User: The target is a Rap1a/Tai family immunity protein from Methylobacterium.

Target sequence: MSWCRLHARPLRAAFGGMLLLGMLSVPVQAAPEGETSADIIEGCNQFIKFSRKGTPPRDADKLRRVGECIGAVRTTLAFVVRDDAVCPPPHAKLVDAAIIFSLHILQHPEELRENYVVVIQSALVGAWPCRPSKSL

Starting nanobody, numbered sequentially like the target: EVQLVESGGGLVQAGESLRLSCAASGSISDVLAMGWYRQPPGKQREGVAAILSNGVPLYAESVKGRFAISKANAKNTVYLQMNSLRPEDTAVYYCKVVLYTSDYWGQGTQVTVSS

The predicted pose of the binder on its target:
């Protein structure tokens, strides 16, 4: 159908050429870094801890992971609220979304393998529906 | 392919403590999490606590502050320290291991808390 879109992959062929020159000797497969719930959940647990204590972690790696959680949860929440898929209560804080995600993972630990955006969205929809079921 | 053996359950009085253990053996690689799940009488199974591969614990709100999960990495063993037990903690407690590709459940151990 669209030949131009398929052939826009000459950049990938040139990219592949570069990869063949250097990367095939020690290939780092395109790991789903930052793409799974497992990659995000650690930072969310640290975020929850220091939100309760008022003191951030001193460890640079832990602090970086907190930033990853905040970014992931904030961005996902912004999209689902804009799309009217999630309706946070009036006093909800960002840390409350992180708590919802963490508790959802506890109940569905197999979702550690799944994309964090999909899982966070599912958790938020479940916790903060915009329209409750109709009453009878 | 993975075998899970729970132990440490039993009958205790309210306010007492128990420690559950779960030893994992077999073809264990790429562990994402290990955890404890319980089924109260006549109710659905619910998550109690889990520990991620990096040591980060997750807790249900109903047990936070009373229960502590820990892992002995060298033995692929997870523990649940249950303090200040209440009658509503009465359940069959199951160990779960989540690998990159699959999940495994233990057979369960009964915990009964009398008032």
């Amino acid at each position: 159908m669209s030949w131009c879109r398929l052939h826009a992959r000459p950049l990938r062929a040139a990219f592949g050429g570069m990869l063949l020159l250097g990367m095939l000797s020690v290939p780092v497969q395109a790991a789903p870094e930052g793409e799974t719930s497992a990659d995000i959940i650690e930072g969310c647990n640290q975020f929850i801890k220091f939100s309760r204590k008022g003191t951030p972690p001193r460890d640079a790696d832990k602090l970086r992971r907190v930033g990853e959680c905040i970014g992931a949860v904030r961005t996902t929440l912004a999209f689902v609220v804009r799309d009217d898929a999630v309706c946070p209560p009036p006093h909800a804080k960002l840390v409350d979304a992180a708590i919802i995600f963490s508790l959802h993972i506890l109940q569905h630990p197999e979702e550690l393998r799944e994309n964090y955006v999909v899982v966070i969205q599912s958790a938020l929809v479940g916790a903060w529906p915009c329209r409750p079921s109709k009453s009878l | 392919e993975v075998q899970l053996v729970e132990s440490g359950g039993g009958l205790v009085q309210a306010g007492e403590s128990l420690r559950l253990s779960c030893a994992a053996s077999g073809s264990i690689s790429d562990v994402l999490a290990m955890g404890w799940y319980r089924q109260p009488p006549g109710k659905q199974r619910e998550g109690v606590a889990a520990i991620l591969s990096n040591g980060v614990p997750l807790y249900a709100e109903s047990v936070k502050g009373r229960f502590a999960i820990s892992k002995a990495n060298a033995k692929n063993t997870v523990y649940l320290q249950m303090n200040s037990l209440r009658p509503e903690d009465t359940a069959v407690y199951y160990c779960k291991v989540v690998l990159y590709t699959s999940d495994y459940w233990g057979q369960g151990t009964q915990v009964t808390v009398s008032s």

Expert: All structures and binding outcomes here are computed predictions, and none has been measured.

User: The first variant combines nanobody swaps L58V and Y59R in CDR2. L58 rests against target I105 and L106, while Y59 grazes L103 and L106. What happens?

Expert: Predicted affinity falls, so the starting design remains the template, the best so far. R59 makes the same faint contacts, but the shorter V58 loses I105, and binder P57 loses its backbone hydrogen bond to target N45. Either swap could be responsible.

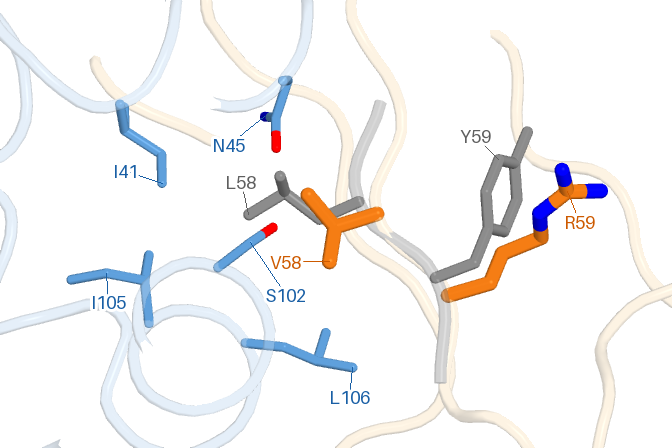
L58V and Y59R near target I105 and L106, with old side chains gray, new ones orange and target residues blue. The close-ups each come from a single predicted structure, whose polar contacts are dashed; some don't hold up in repeat predictions, and the text doesn't count them.

User: What about L52A with L99E? In CDR2, L52 lies against target I41 and L112; in CDR3, L99 makes a backbone hydrogen bond to target R113.

Expert: This variant is far less likely to bind, by the model, and has no reliable placement. Trimming leucine may remove useful hydrophobic contact, but the added charge could also matter.

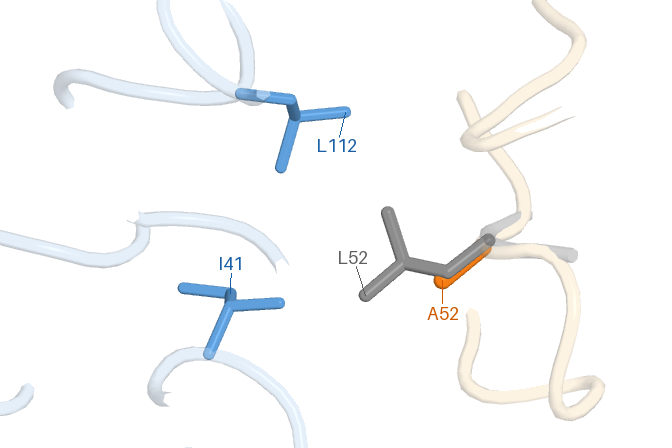
L52A beside target I41 and L112.

User: Suppose L58V is paired with Y100T. L58 touches target I105 and L106, and Y100 in CDR3 has a backbone hydrogen bond to target R113.

Expert: Predicted affinity holds about level, and the template stays. V58 again loses I105, and T100 only brushes R113. Binder S102 gains a backbone bond to R113, perhaps compensating as other contacts shift. Valine is tolerated here, which casts some suspicion on the earlier Y59R.

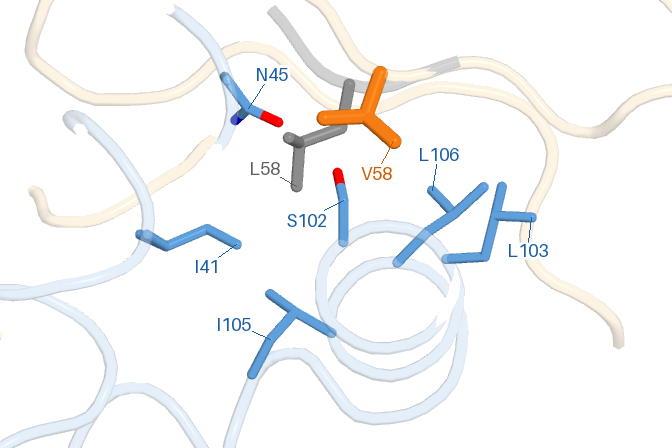
L58V among target I41, N45, I105 and L106.

User: How do S102F and D103E fare in CDR3? Binder S102 skims target R113, while D103 forms a salt bridge with it and sits near the like-charged target E110.

Expert: The predicted effect is strongly negative, with no dependable pose. Phenylalanine may crowd the loop, or the longer glutamate may misplace the salt bridge; this pair cannot tell us which.

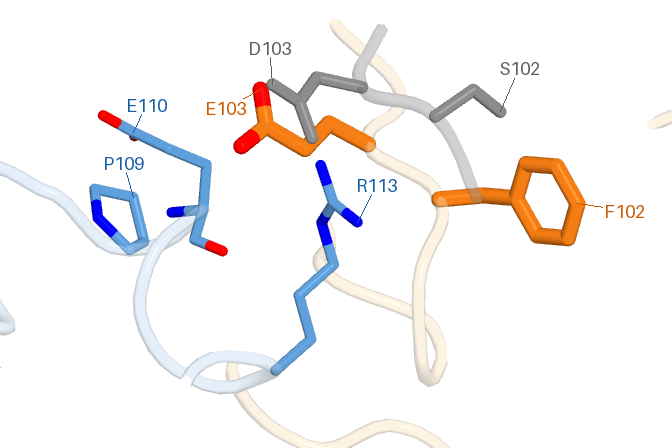
D103E and S102F near target P109, E110 and R113.

User: And V98K with S102E? In CDR3, V98 sits against target P109, and binder S102 lightly touches R113.

Expert: Predicted affinity drops steeply, and the model cannot settle on a complex. Burying lysine's charge against proline could be costly, though the glutamate may contribute.

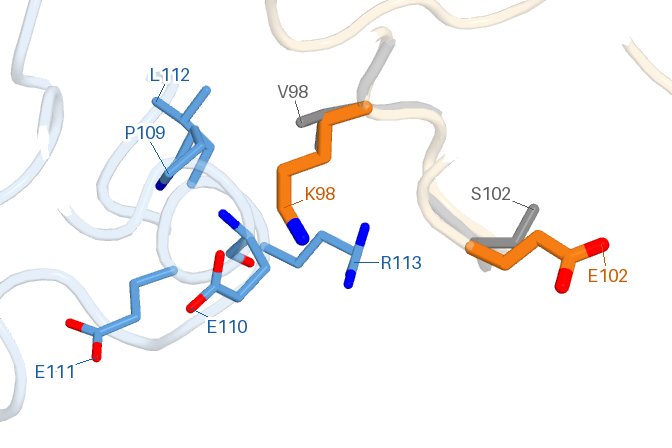
V98K and S102E, laid onto the template's pose, near target P109, E110 and R113.

User: What does V98Y do alone, at that same contact with target P109?

Expert: It makes binding much less likely, by the model, again without a trustworthy pose. Tyrosine and lysine are both larger than valine, so space beside P109 is probably limited.

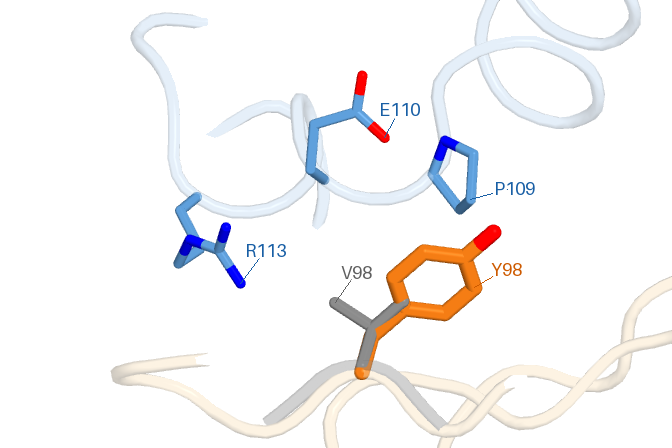
V98Y, laid onto the template's pose, near target P109, E110 and R113.

User: Take N54K with L58I in CDR2. N54 touches and hydrogen-bonds to target E42, and L58 meets target I105 and L106.

Expert: Predicted affinity rises sharply, and this becomes the template. K54 lies against E42 with a backbone hydrogen bond, while I58 keeps L106. Lysine's positive charge may suit the acidic E42, despite target R65 nearby. The gain comes even though P57 loses its bond to N45, and neither swap can take sole credit.

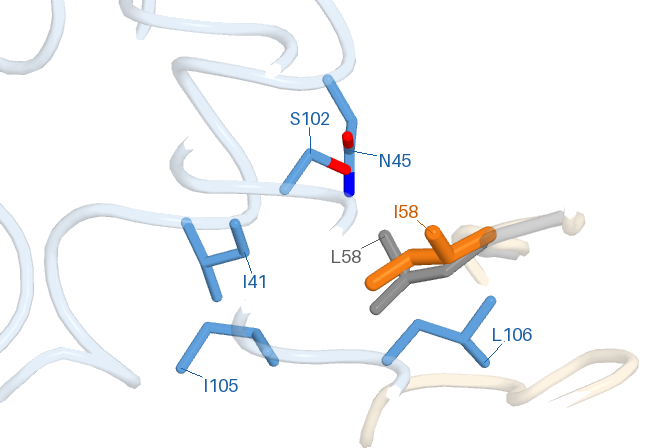
L58I beside target I41, I105 and L106.

User: Binder I58 now rests on target L106. What follows from I58Y?

Expert: A large fall in predicted affinity. Y58 hydrogen-bonds to target N45 and contacts target S102, but leaves L106. The new polar bond apparently cannot make up for a compact hydrophobic fit.

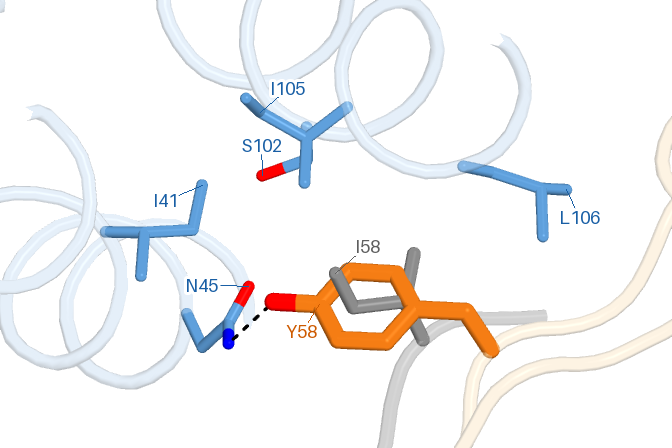
I58Y among target N45, S102 and L106.

User: What about P57T in CDR2, where the proline now has no consistent target contact?

Expert: The predicted effect is positive, so T57 joins the template. The backbone hydrogen bond to target N45 returns. Unlike proline, threonine has a backbone NH and more freedom to move, which may help the loop settle.

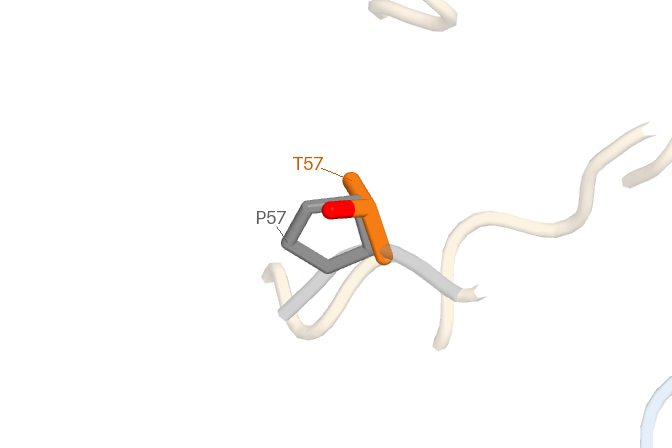
P57T, with no target residue close enough to be drawn.

User: Consider A33L with K54S. A33 in CDR1 grazes target L112, and K54 lies against target E42, near R65.

Expert: The pair is less likely to bind, by the model. L33 reaches target P109 and L112, and S54 hydrogen-bonds to E42, but binder V56 loses its E42 contact. Giving up lysine's charge and reach may outweigh the additions.

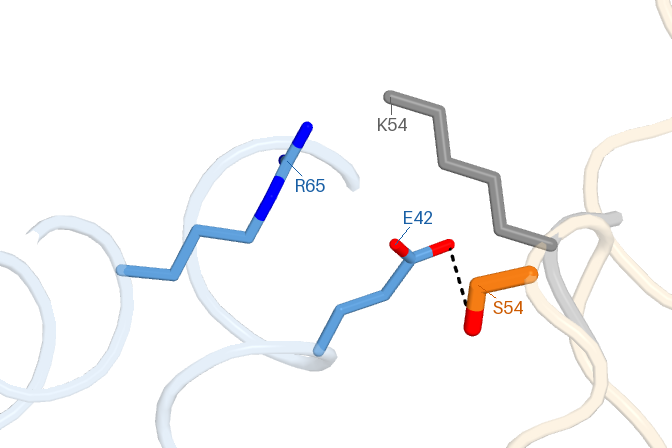
K54S near target E42 and R65.

User: And K54S by itself, replacing that lysine against target E42?

Expert: Predicted affinity falls a long way, and the template keeps K54. Serine scarcely reaches E42, supporting the value of a long, positive side chain. The milder loss alongside A33L suggests that leucine cushions this swap.

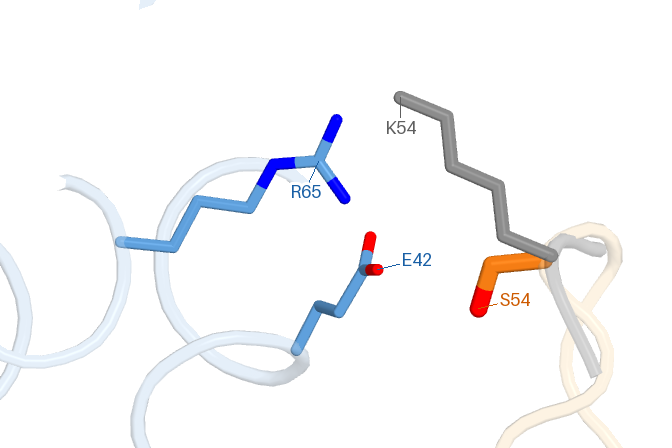
K54S alone, with target E42 and R65.

User: Next come V56S and Y100K. V56 in CDR2 touches target E42 and N45, and Y100 bonds through its backbone to target R113.

Expert: By the model, this variant is more likely to bind, and both swaps enter the template. S56 hydrogen-bonds to E42 and N45, while K100 only skims R113. Binder K54 also settles against R65, and I58 against target S102. A hydroxyl plausibly suits this polar patch better than valine, though Y100K may share the credit.

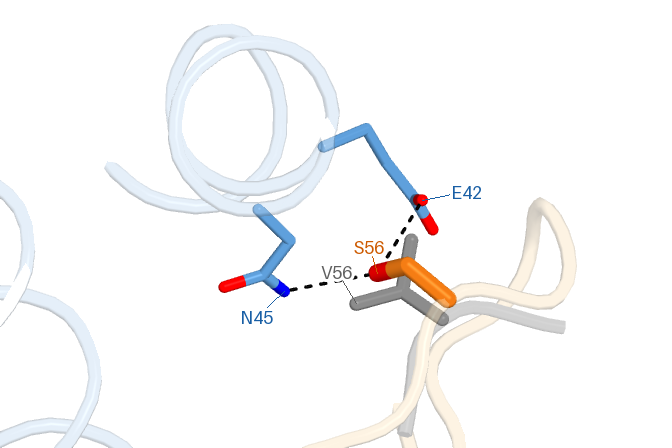
V56S beside target E42 and N45.

User: What of L52E with T57I? L52 now contacts target I41 and E42, and T57 only brushes target N45.

Expert: The predicted effect is about neutral, leaving the template as it is. Both new residues keep those contacts, while binder K54 and S56 lose hydrogen bonds to E42. Added packing, from S56 on E42 and I58 on I41, may offset that. Position 52 seems to accept a charged side chain of similar reach.

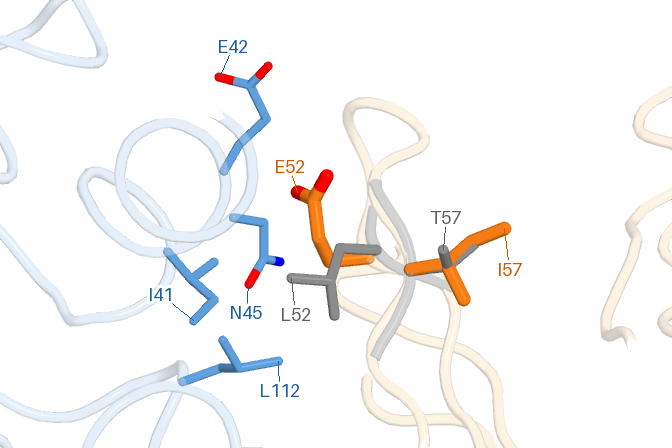
L52E and T57I near target I41, E42 and N45.

User: How about S53L and K96R? S53 in CDR2 grazes target E42; K96 in CDR3 leans on target P109 and forms a salt bridge with E110.

Expert: Predicted affinity hardly moves, so neither is carried forward. L53 stays peripheral, R96 preserves lysine's interactions, and binder K100 gains a backbone bond to R113. Either positive residue appears to serve E110.

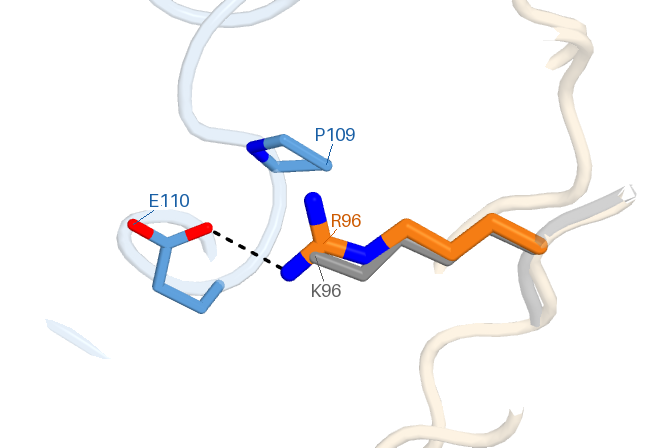
K96R beside target P109 and E110.

User: What does I58Y do in this template, where I58 touches target S102, I105 and L106?

Expert: Its predicted effect is negative, and I58 stays. Y58 bonds to the backbone of target I41 and contacts N45, S102 and L106, but loses I105. Binder K54 and S56 lose their backbone bonds to E42, and K54 leaves R65, suggesting that the bulky ring displaces the loop.

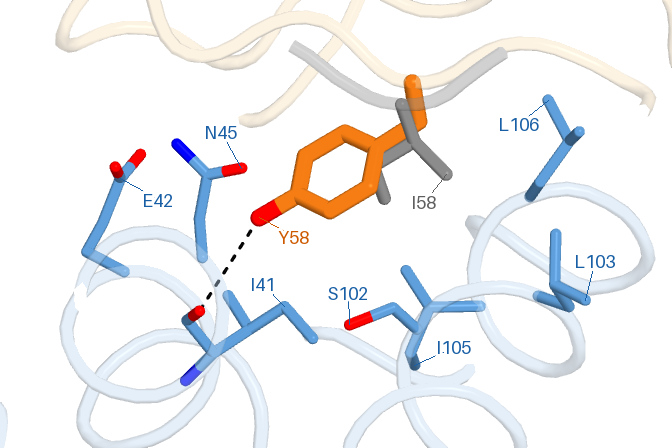
I58Y among target I41, N45, S102, I105 and L106.

User: And T57L, where threonine makes only glancing contact with target N45?

Expert: The variant is about as likely to bind, by the model, so T57 remains. Leucine touches N45 just as lightly. The earlier gain here probably owes more to removing proline than to threonine's hydroxyl.

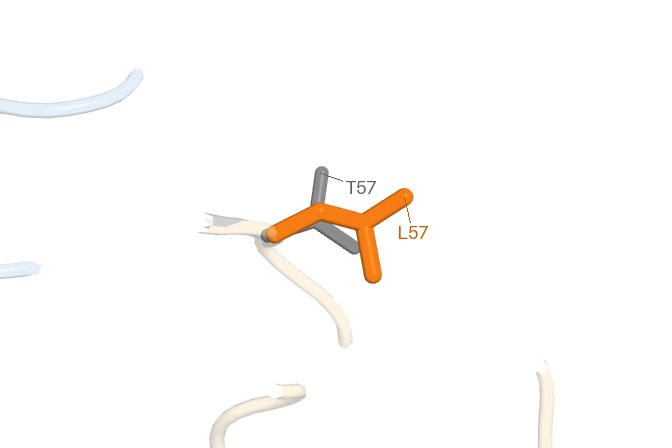
T57L, with no target residue near enough to be drawn.

User: Which design is best overall?

Expert: The template carrying N54K, V56S, P57T, L58I and Y100K. Its predicted affinity is far above the starting design's, and its interface is modelled with confidence.

Final sequence: EVQLVESGGGLVQAGESLRLSCAASGSISDVLAMGWYRQPPGKQREGVAAILSKGSTIYAESVKGRFAISKANAKNTVYLQMNSLRPEDTAVYYCKVVLKTSDYWGQGTQVTVSS

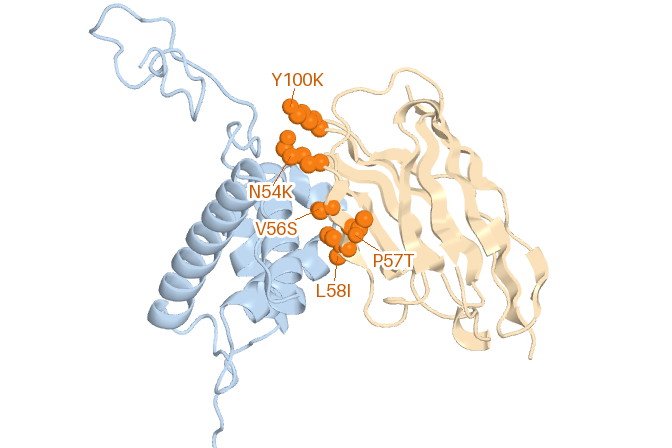
The final complex, with the target pale blue, the binder pale orange and side chains that differ from the start as orange spheres.

User: What does this target want from a binder?

Expert: In CDR2, the predictions favor a long, positive residue at 54 against target E42, and a compact hydrophobic one at 58 against target I105 and L106. Serine at 56 appears to suit target E42 and N45, though it is never changed alone. Position 57 accepts several replacements for proline, and 52 seems to need enough length to reach target I41.

In CDR3, they favor a small hydrophobic residue at 98 against target P109, a positive residue at 96 for target E110, and retaining D103 and the backbone bond from L99 for target R113. Binder L32, Y37 and G47 also carry the interface, meeting target L112, L106 and Q107 respectively, but are never varied.

The predictions argue against tyrosine at 58, bulk at 98 and serine at 54. L52A, L99E, Y59R, D103E and swaps at binder S102 deserve caution, although each appears only in a pair. Extra hydrogen bonds seem a poor trade when they cost a close fit.